An arginine on a β-strand of the small ribosomal subunit protein bS6, from an Omnitrophica bacterium, gave this site its character: in the starting complex, a nanobody loop hydrogen-bonded to its backbone while packing and pairing charges with its side chain. All structures and binding outcomes described here were computed, and none was measured.

Target sequence: MNRYELVYIVDAHAPQAARDEITKQVTEAASKSDVKVINSQVWLERHRMSFPIKKVWEGTYYLLNIEAPMAAINKMQAFLRLNEQILRFLAIRQENKSA

Starting nanobody: EVQLVESGGGLVQPGGSLRLSCAASGRSLRDYFVAWFRQAPGQEREFVAGIIILIDRRLYADSVRGRFTNSRDNSKNTLYLQMNSLRAEDTAVYYCAAQEISEGFVSTDPDDFDYWGQGTLVTVSS

Structure prediction before any mutation:
């Protein structure tokens, strides 16, 4: 079990109904992958990106703090890749692997 | 190939400030997670702060949050670590390191970083 921060980015100009559906699908992907969601939040709204993604220059960034084994994270990301409305997602492992 | 050169280390009093620089060359850092690590004698390297360039995500170890600030200069391919309110326990050799983002995944584990600078010594002493 490792701790991860998952960042996912959606078009800042997407209608609210589309953004609600994306959030629902992310939650479903976590459930289907046996990923424990600790919390979820909007990190940045309407952020002007340094690099466009799929011709989009402004994104809304969501943060999920999650716990799961790496195989579950890979499975969750595979589900998220099917969602054309997610511009980008990135999993960041912050587990203390000091030693 | 990415080459990293740190500078800005030195001797500073407790409570003081210091700014480290990491000059990068060879490739654009767009697809990289670039981070500062530090290593005190007899200790393992620990993550201090980092920037995921493509998404502008800045990360900090809990021990430095609120005291250290990451930044970058887009025109010079250079990253900075501003260290304020320095303490004796911040004494270490500081390293700049880079990890190429692969398959939507990064980590703060030093074993996952492919490129390393030579290090710059920071000493915080009265």

Residues were numbered sequentially along each chain, without an antibody numbering scheme. The arginine was the target's Arg93, and the nanobody's CDR3 ran alongside it and neighbouring Ala91. CDR2 covered a hydrophobic surface that included the target's Val7, Ile9, Leu90 and Ile92, and reached Phe51 on a target loop, which CDR1 also touched. Each variant carried one change to the incumbent, the best design up to that point.

The first change was G104D, in CDR3, where the glycine had hydrogen-bonded through its backbone to the target's Gln77 and Ala91. The variant scored above the starting design and became the incumbent. Asp104 kept those bonds, packed against Phe89 and formed a salt bridge with Arg81, so the gain probably came from giving that helical arginine an acidic partner. Elsewhere, the binder's Thr108 gained a hydrogen bond to the Glu95 backbone, and its Arg30 no longer lay close to the like-charged Arg88.

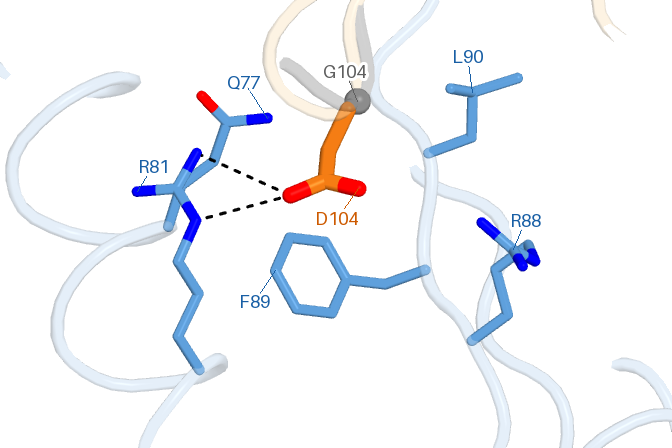
G104D near the target's Gln77, Arg81 and Phe89, with the old side chain in gray, the new one in orange and target residues in blue. Here and below, any dashes link polar atoms that lie close in one sampled model; only those that persist from model to model count as bonds in the text.

F105W enlarged the CDR3 aromatic that lay against the target's Tyr4, Met70, Ala91 and Arg93. Predicted binding was weaker. The tryptophan retained these partners except Tyr4, while the binder's Leu54 lost contact with Arg88 and its Glu103 lost a backbone hydrogen bond to Arg81. The larger ring may have been awkward to accommodate.

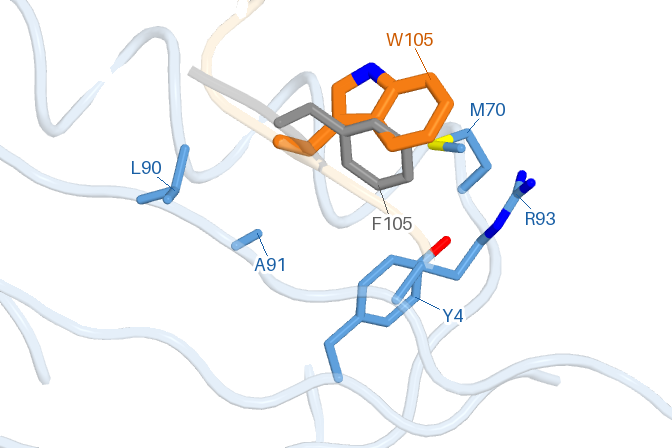
F105W among the target's Tyr4, Met70, Ala91 and Arg93.

In CDR2, L54D put an acid in place of a leucine that packed against the target's Phe51 and Arg88. This variant scored level with the incumbent, which was retained. Asp54 formed a salt bridge with Arg88, but neither it nor the binder's Ile53 touched Phe51, and the Glu103 bond was absent. The new charge pair plausibly did no more than offset the lost packing.

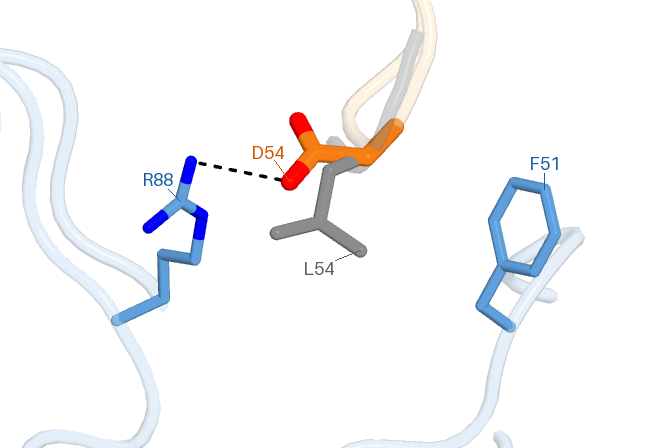
L54D beside the target's Phe51 and Arg88.

F105T exchanged the ring that contacted the target's Tyr4, Met70, Ala91 and Arg93 for a small polar side chain. Predicted binding was essentially unchanged. Thr105 kept only Ala91 of those partners but hydrogen-bonded to Gln77, and the binder's Val106 gained contact with Leu90, perhaps in compensation. The Tyr4, Leu54 and Glu103 contacts lost with tryptophan were missing here too, so their loss alone could not explain that earlier decline.

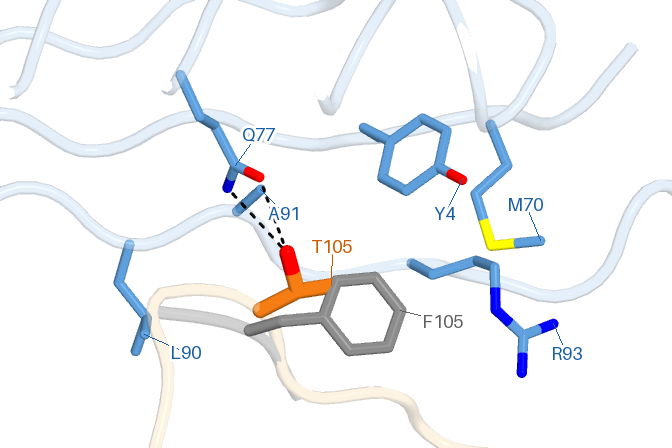
F105T with the target's Tyr4, Met70, Gln77, Ala91 and Arg93.

D104T replaced the aspartate that paired with the target's Arg81 and rested on Phe89. The variant scored below the incumbent. Threonine preserved the backbone bonds and the Phe89 contact, and added packing and a hydrogen bond with Gln77, but the salt bridge was gone. A neutral hydroxyl was apparently a poor substitute for a charge beside the arginine.

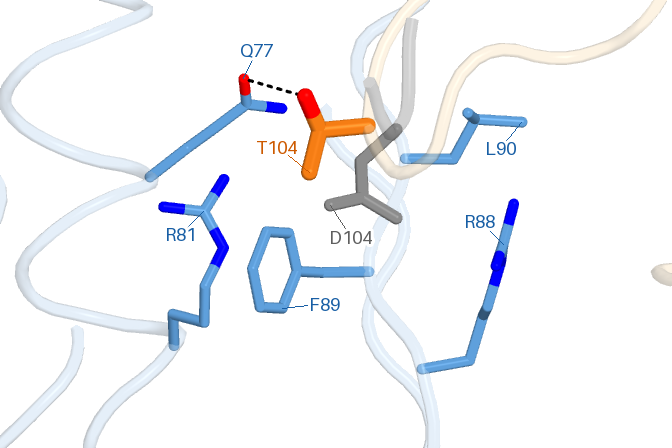
D104T near the target's Gln77, Arg81 and Phe89.

Another CDR3 aspartate, salt-bridged to the target's Arg93, was altered by D112W. The change made little difference to predicted binding and was not kept. Trp112 only grazed Met70, and the binder's Ser107 no longer packed against Arg93. Unlike the bridge to Arg81, this one seemed dispensable, possibly because it was exposed to solvent, where charge pairs often contribute little.

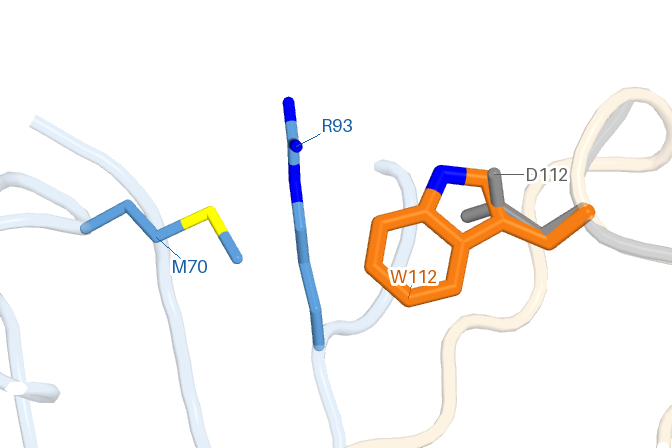
D112W with the target's Met70 and Arg93.

I52F introduced an aromatic ring into CDR2, where isoleucine sat on the target's Leu90 and Ile92. Predicted binding was far weaker. Phe52 touched the same residues, and the binder's Ile101 gained packing on Leu90, but the rest of CDR2 suffered: Ile53 left Phe51, Leu54 left Arg88, and Asp56 lost its hydrogen bond to His47. The ring was probably too bulky for the loop to stay seated.

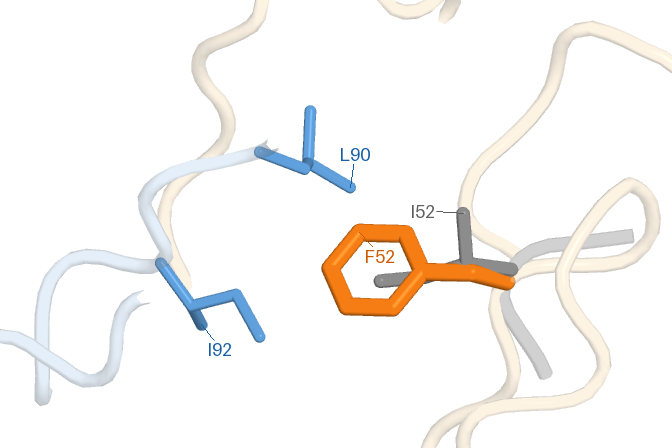
I52F against the target's Leu90 and Ile92.

With L54M, the leucine on the target's Phe51 and Arg88 became a more flexible hydrophobic residue. The variant scored about the same as the incumbent. Met54 kept the Arg88 contact and gave up Phe51. Together with the aspartate result, this suggested a permissive position that did not need to touch Phe51 itself.

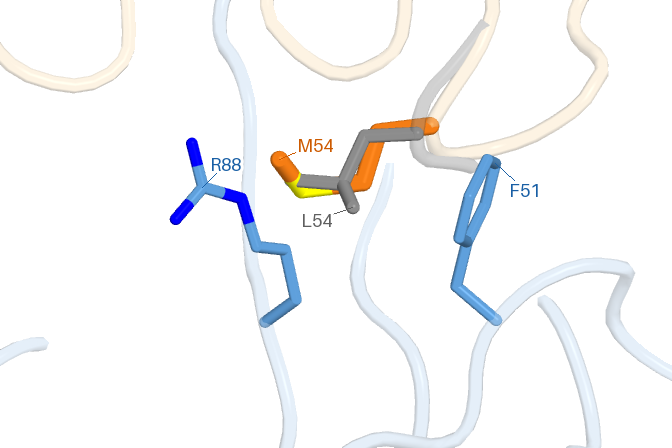
L54M beside the target's Phe51 and Arg88.

R30K exchanged one basic residue for another in CDR1, where the arginine leaned on the target's Phe51. No appreciable shift in predicted binding followed. Lysine made the same contact, presumably because either long side chain could lie against an aromatic ring.

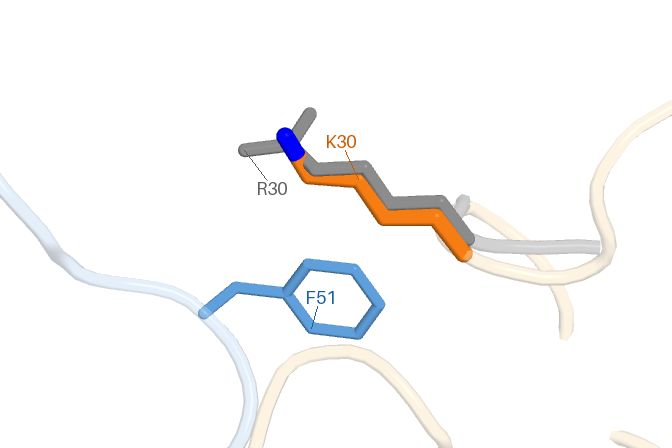
R30K next to the target's Phe51.

S107A removed the hydroxyl from a CDR3 serine that packed against the target's Arg93. The variant and the incumbent scored alike. Alanine maintained the packing, which implied that the hydroxyl had contributed little.

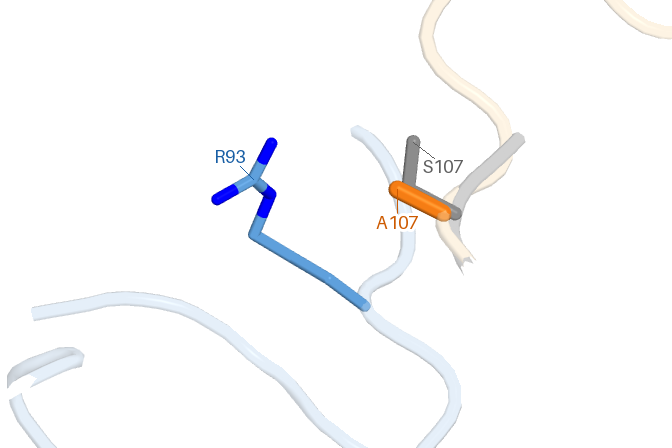
S107A next to the target's Arg93.

V106Y altered the CDR3 valine that rested on the target's Ile92 and formed backbone hydrogen bonds with Ala91 and Arg93. It scored far below the incumbent. The tyrosine packed on Leu90, Ala91 and Ile92 but lost the backbone bond to Arg93. Around it, the binder's Ile52 parted from Ile92 and Phe105 from Arg93, and new contacts elsewhere, such as Ile55 with the target's Tyr61, did not make up the deficit. The large ring seemed to have prised the loop partly off the target strand.

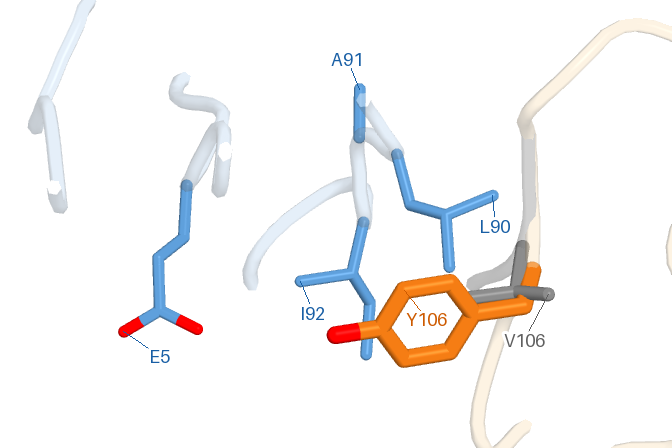
V106Y with the target's Leu90, Ala91 and Ile92.

L59F enlarged a CDR2 leucine that also contacted the target's Ile92. Predicted binding weakened. Phe59 held on to Ile92 and reached Glu5, while the binder's Ile55 lost its packing on Leu90. A ring against an acidic residue was probably a poor trade for that hydrophobic contact.

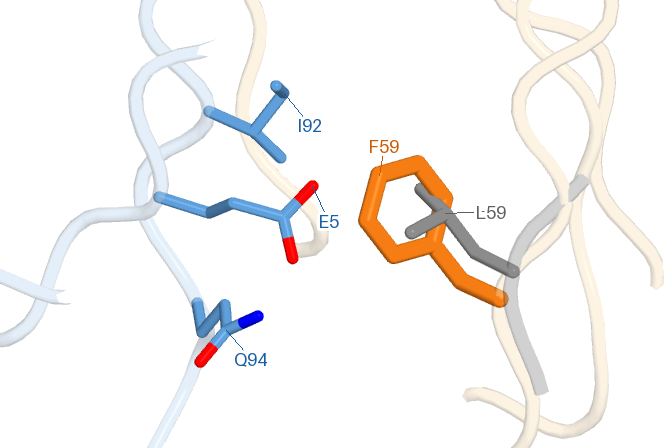
L59F near the target's Glu5 and Ile92.

In CDR3, T108L replaced a threonine that hydrogen-bonded to the backbone of the target's Glu95 and paired, backbone to backbone, with Arg93. Predicted binding was stronger, and this variant, carrying both Asp104 and Leu108, became the incumbent. Leucine preserved the pairing with Arg93 and exchanged the Glu95 hydrogen bond for packing against Gln94 and Glu95. Both are polar residues, but their methylene groups offer a nonpolar surface, and covering it was likely worth more than the lost bond.

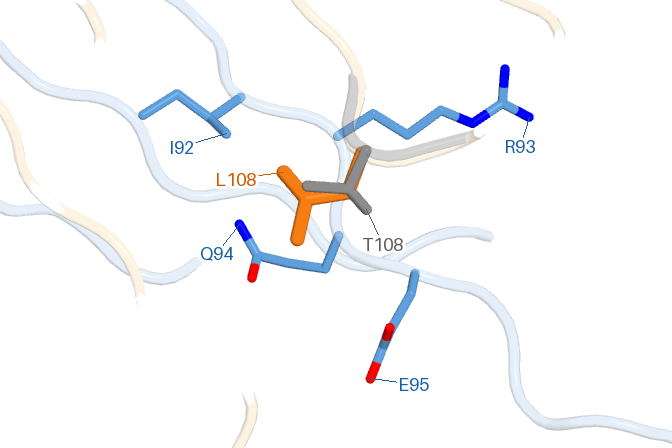
T108L alongside the target's Arg93, Gln94 and Glu95.

D104A, made on this new background, shortened the aspartate that contacted the target's Arg81 and Phe89. The variant scored below the incumbent. Ala104 retained the backbone bonds and packed on Phe89 and Leu90, but offered Arg81 no charge. Glycine, threonine and alanine had now each fared worse than aspartate with the same backbone bonds in place, which pointed to the salt bridge as the source of its advantage.

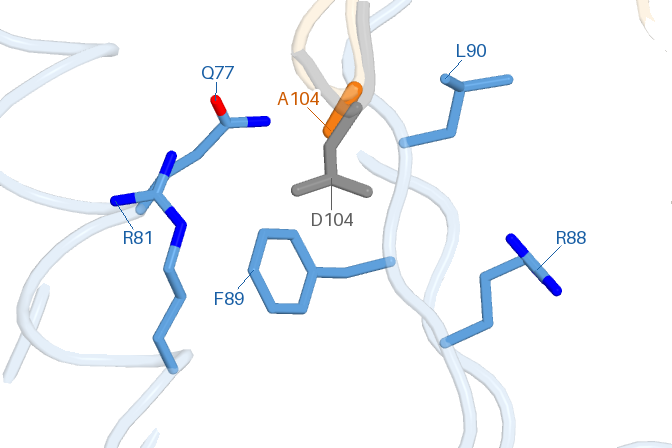
D104A near the target's Arg81, Phe89 and Leu90.

V106F substituted phenylalanine for the valine that lay on the target's Ile92 and bonded to the backbones of Ala91 and Arg93. Predicted binding was much weaker. The complex could not be modelled with confidence, so no new contacts could be assigned. Since tyrosine had also fared badly, the likely problem was the bulk of the ring rather than the tyrosine hydroxyl.

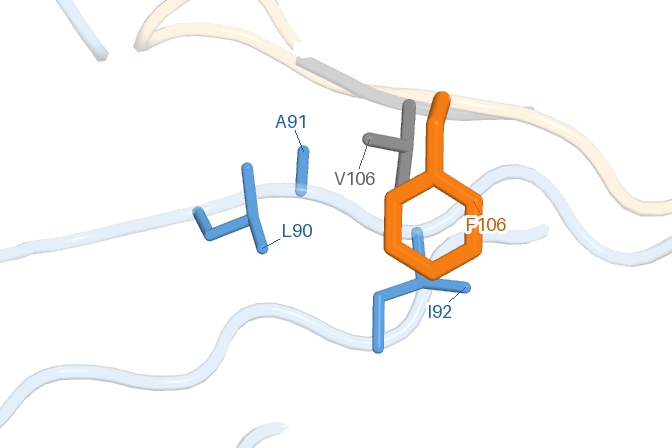
V106F with the target's Leu90, Ala91 and Ile92.

I101V trimmed a CDR3 isoleucine that only brushed the target's Leu90. The variant scored on a par with the incumbent and was not adopted. Valine made similarly faint contact, so there had probably been little to lose.

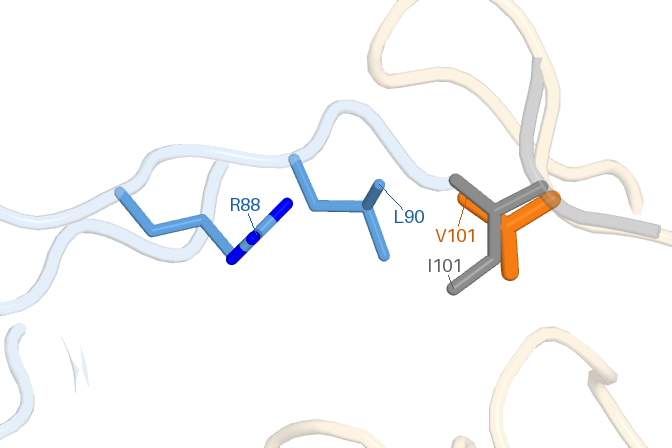
I101V near the target's Arg88 and Leu90.

I53V made the same substitution in CDR2, at an isoleucine packed against the target's Phe51. Predicted binding stayed much as it was, and the incumbent stood. Valine still reached the ring, suggesting that the extra methyl group was unnecessary.

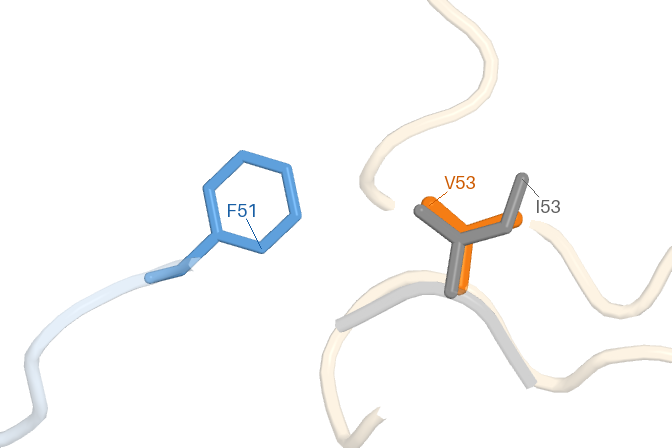
I53V next to the target's Phe51.

The best design overall therefore combined G104D and T108L. It scored far above the starting nanobody, and its interface was predicted with confidence.

Final design: EVQLVESGGGLVQPGGSLRLSCAASGRSLRDYFVAWFRQAPGQEREFVAGIIILIDRRLYADSVRGRFTNSRDNSKNTLYLQMNSLRAEDTAVYYCAAQEISEDFVSLDPDDFDYWGQGTLVTVSS

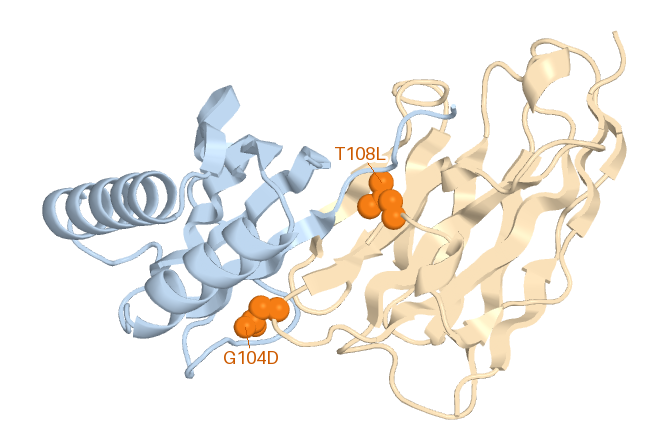
The final complex, with the target in pale blue, the binder in pale orange and the side chains that differ from the start as orange spheres.

Taken together, the predictions favored a binder whose CDR3 paired its backbone with the target's Ala91 and Arg93 through positions 104, 106 and 108. They called for an aspartate at 104 facing Arg81, a compact valine at 106 on Ile92, and a leucine at 108 against Gln94 and Glu95. In CDR2 they favored aliphatic residues, Ile52 and Leu59, on the hydrophobic surface around the target's Leu90 and Ile92. The binder's Ile55 (on Val7, Ile9 and Leu90), Asp56 (hydrogen-bonded to His47 and Ser50) and Arg57 (salt-bridged to Glu5) also carried the modelled interface, although none was varied.

Binder positions 30, 53, 54, 101, 107 and 112 accepted the substitutions tried without predicted benefit, and 105 accepted threonine as readily as phenylalanine. The predictions argued against a neutral residue at 104 and against added bulk in the middle of the interface: tryptophan at 105, phenylalanine at 59 and, most of all, aromatic rings at 52 or 106.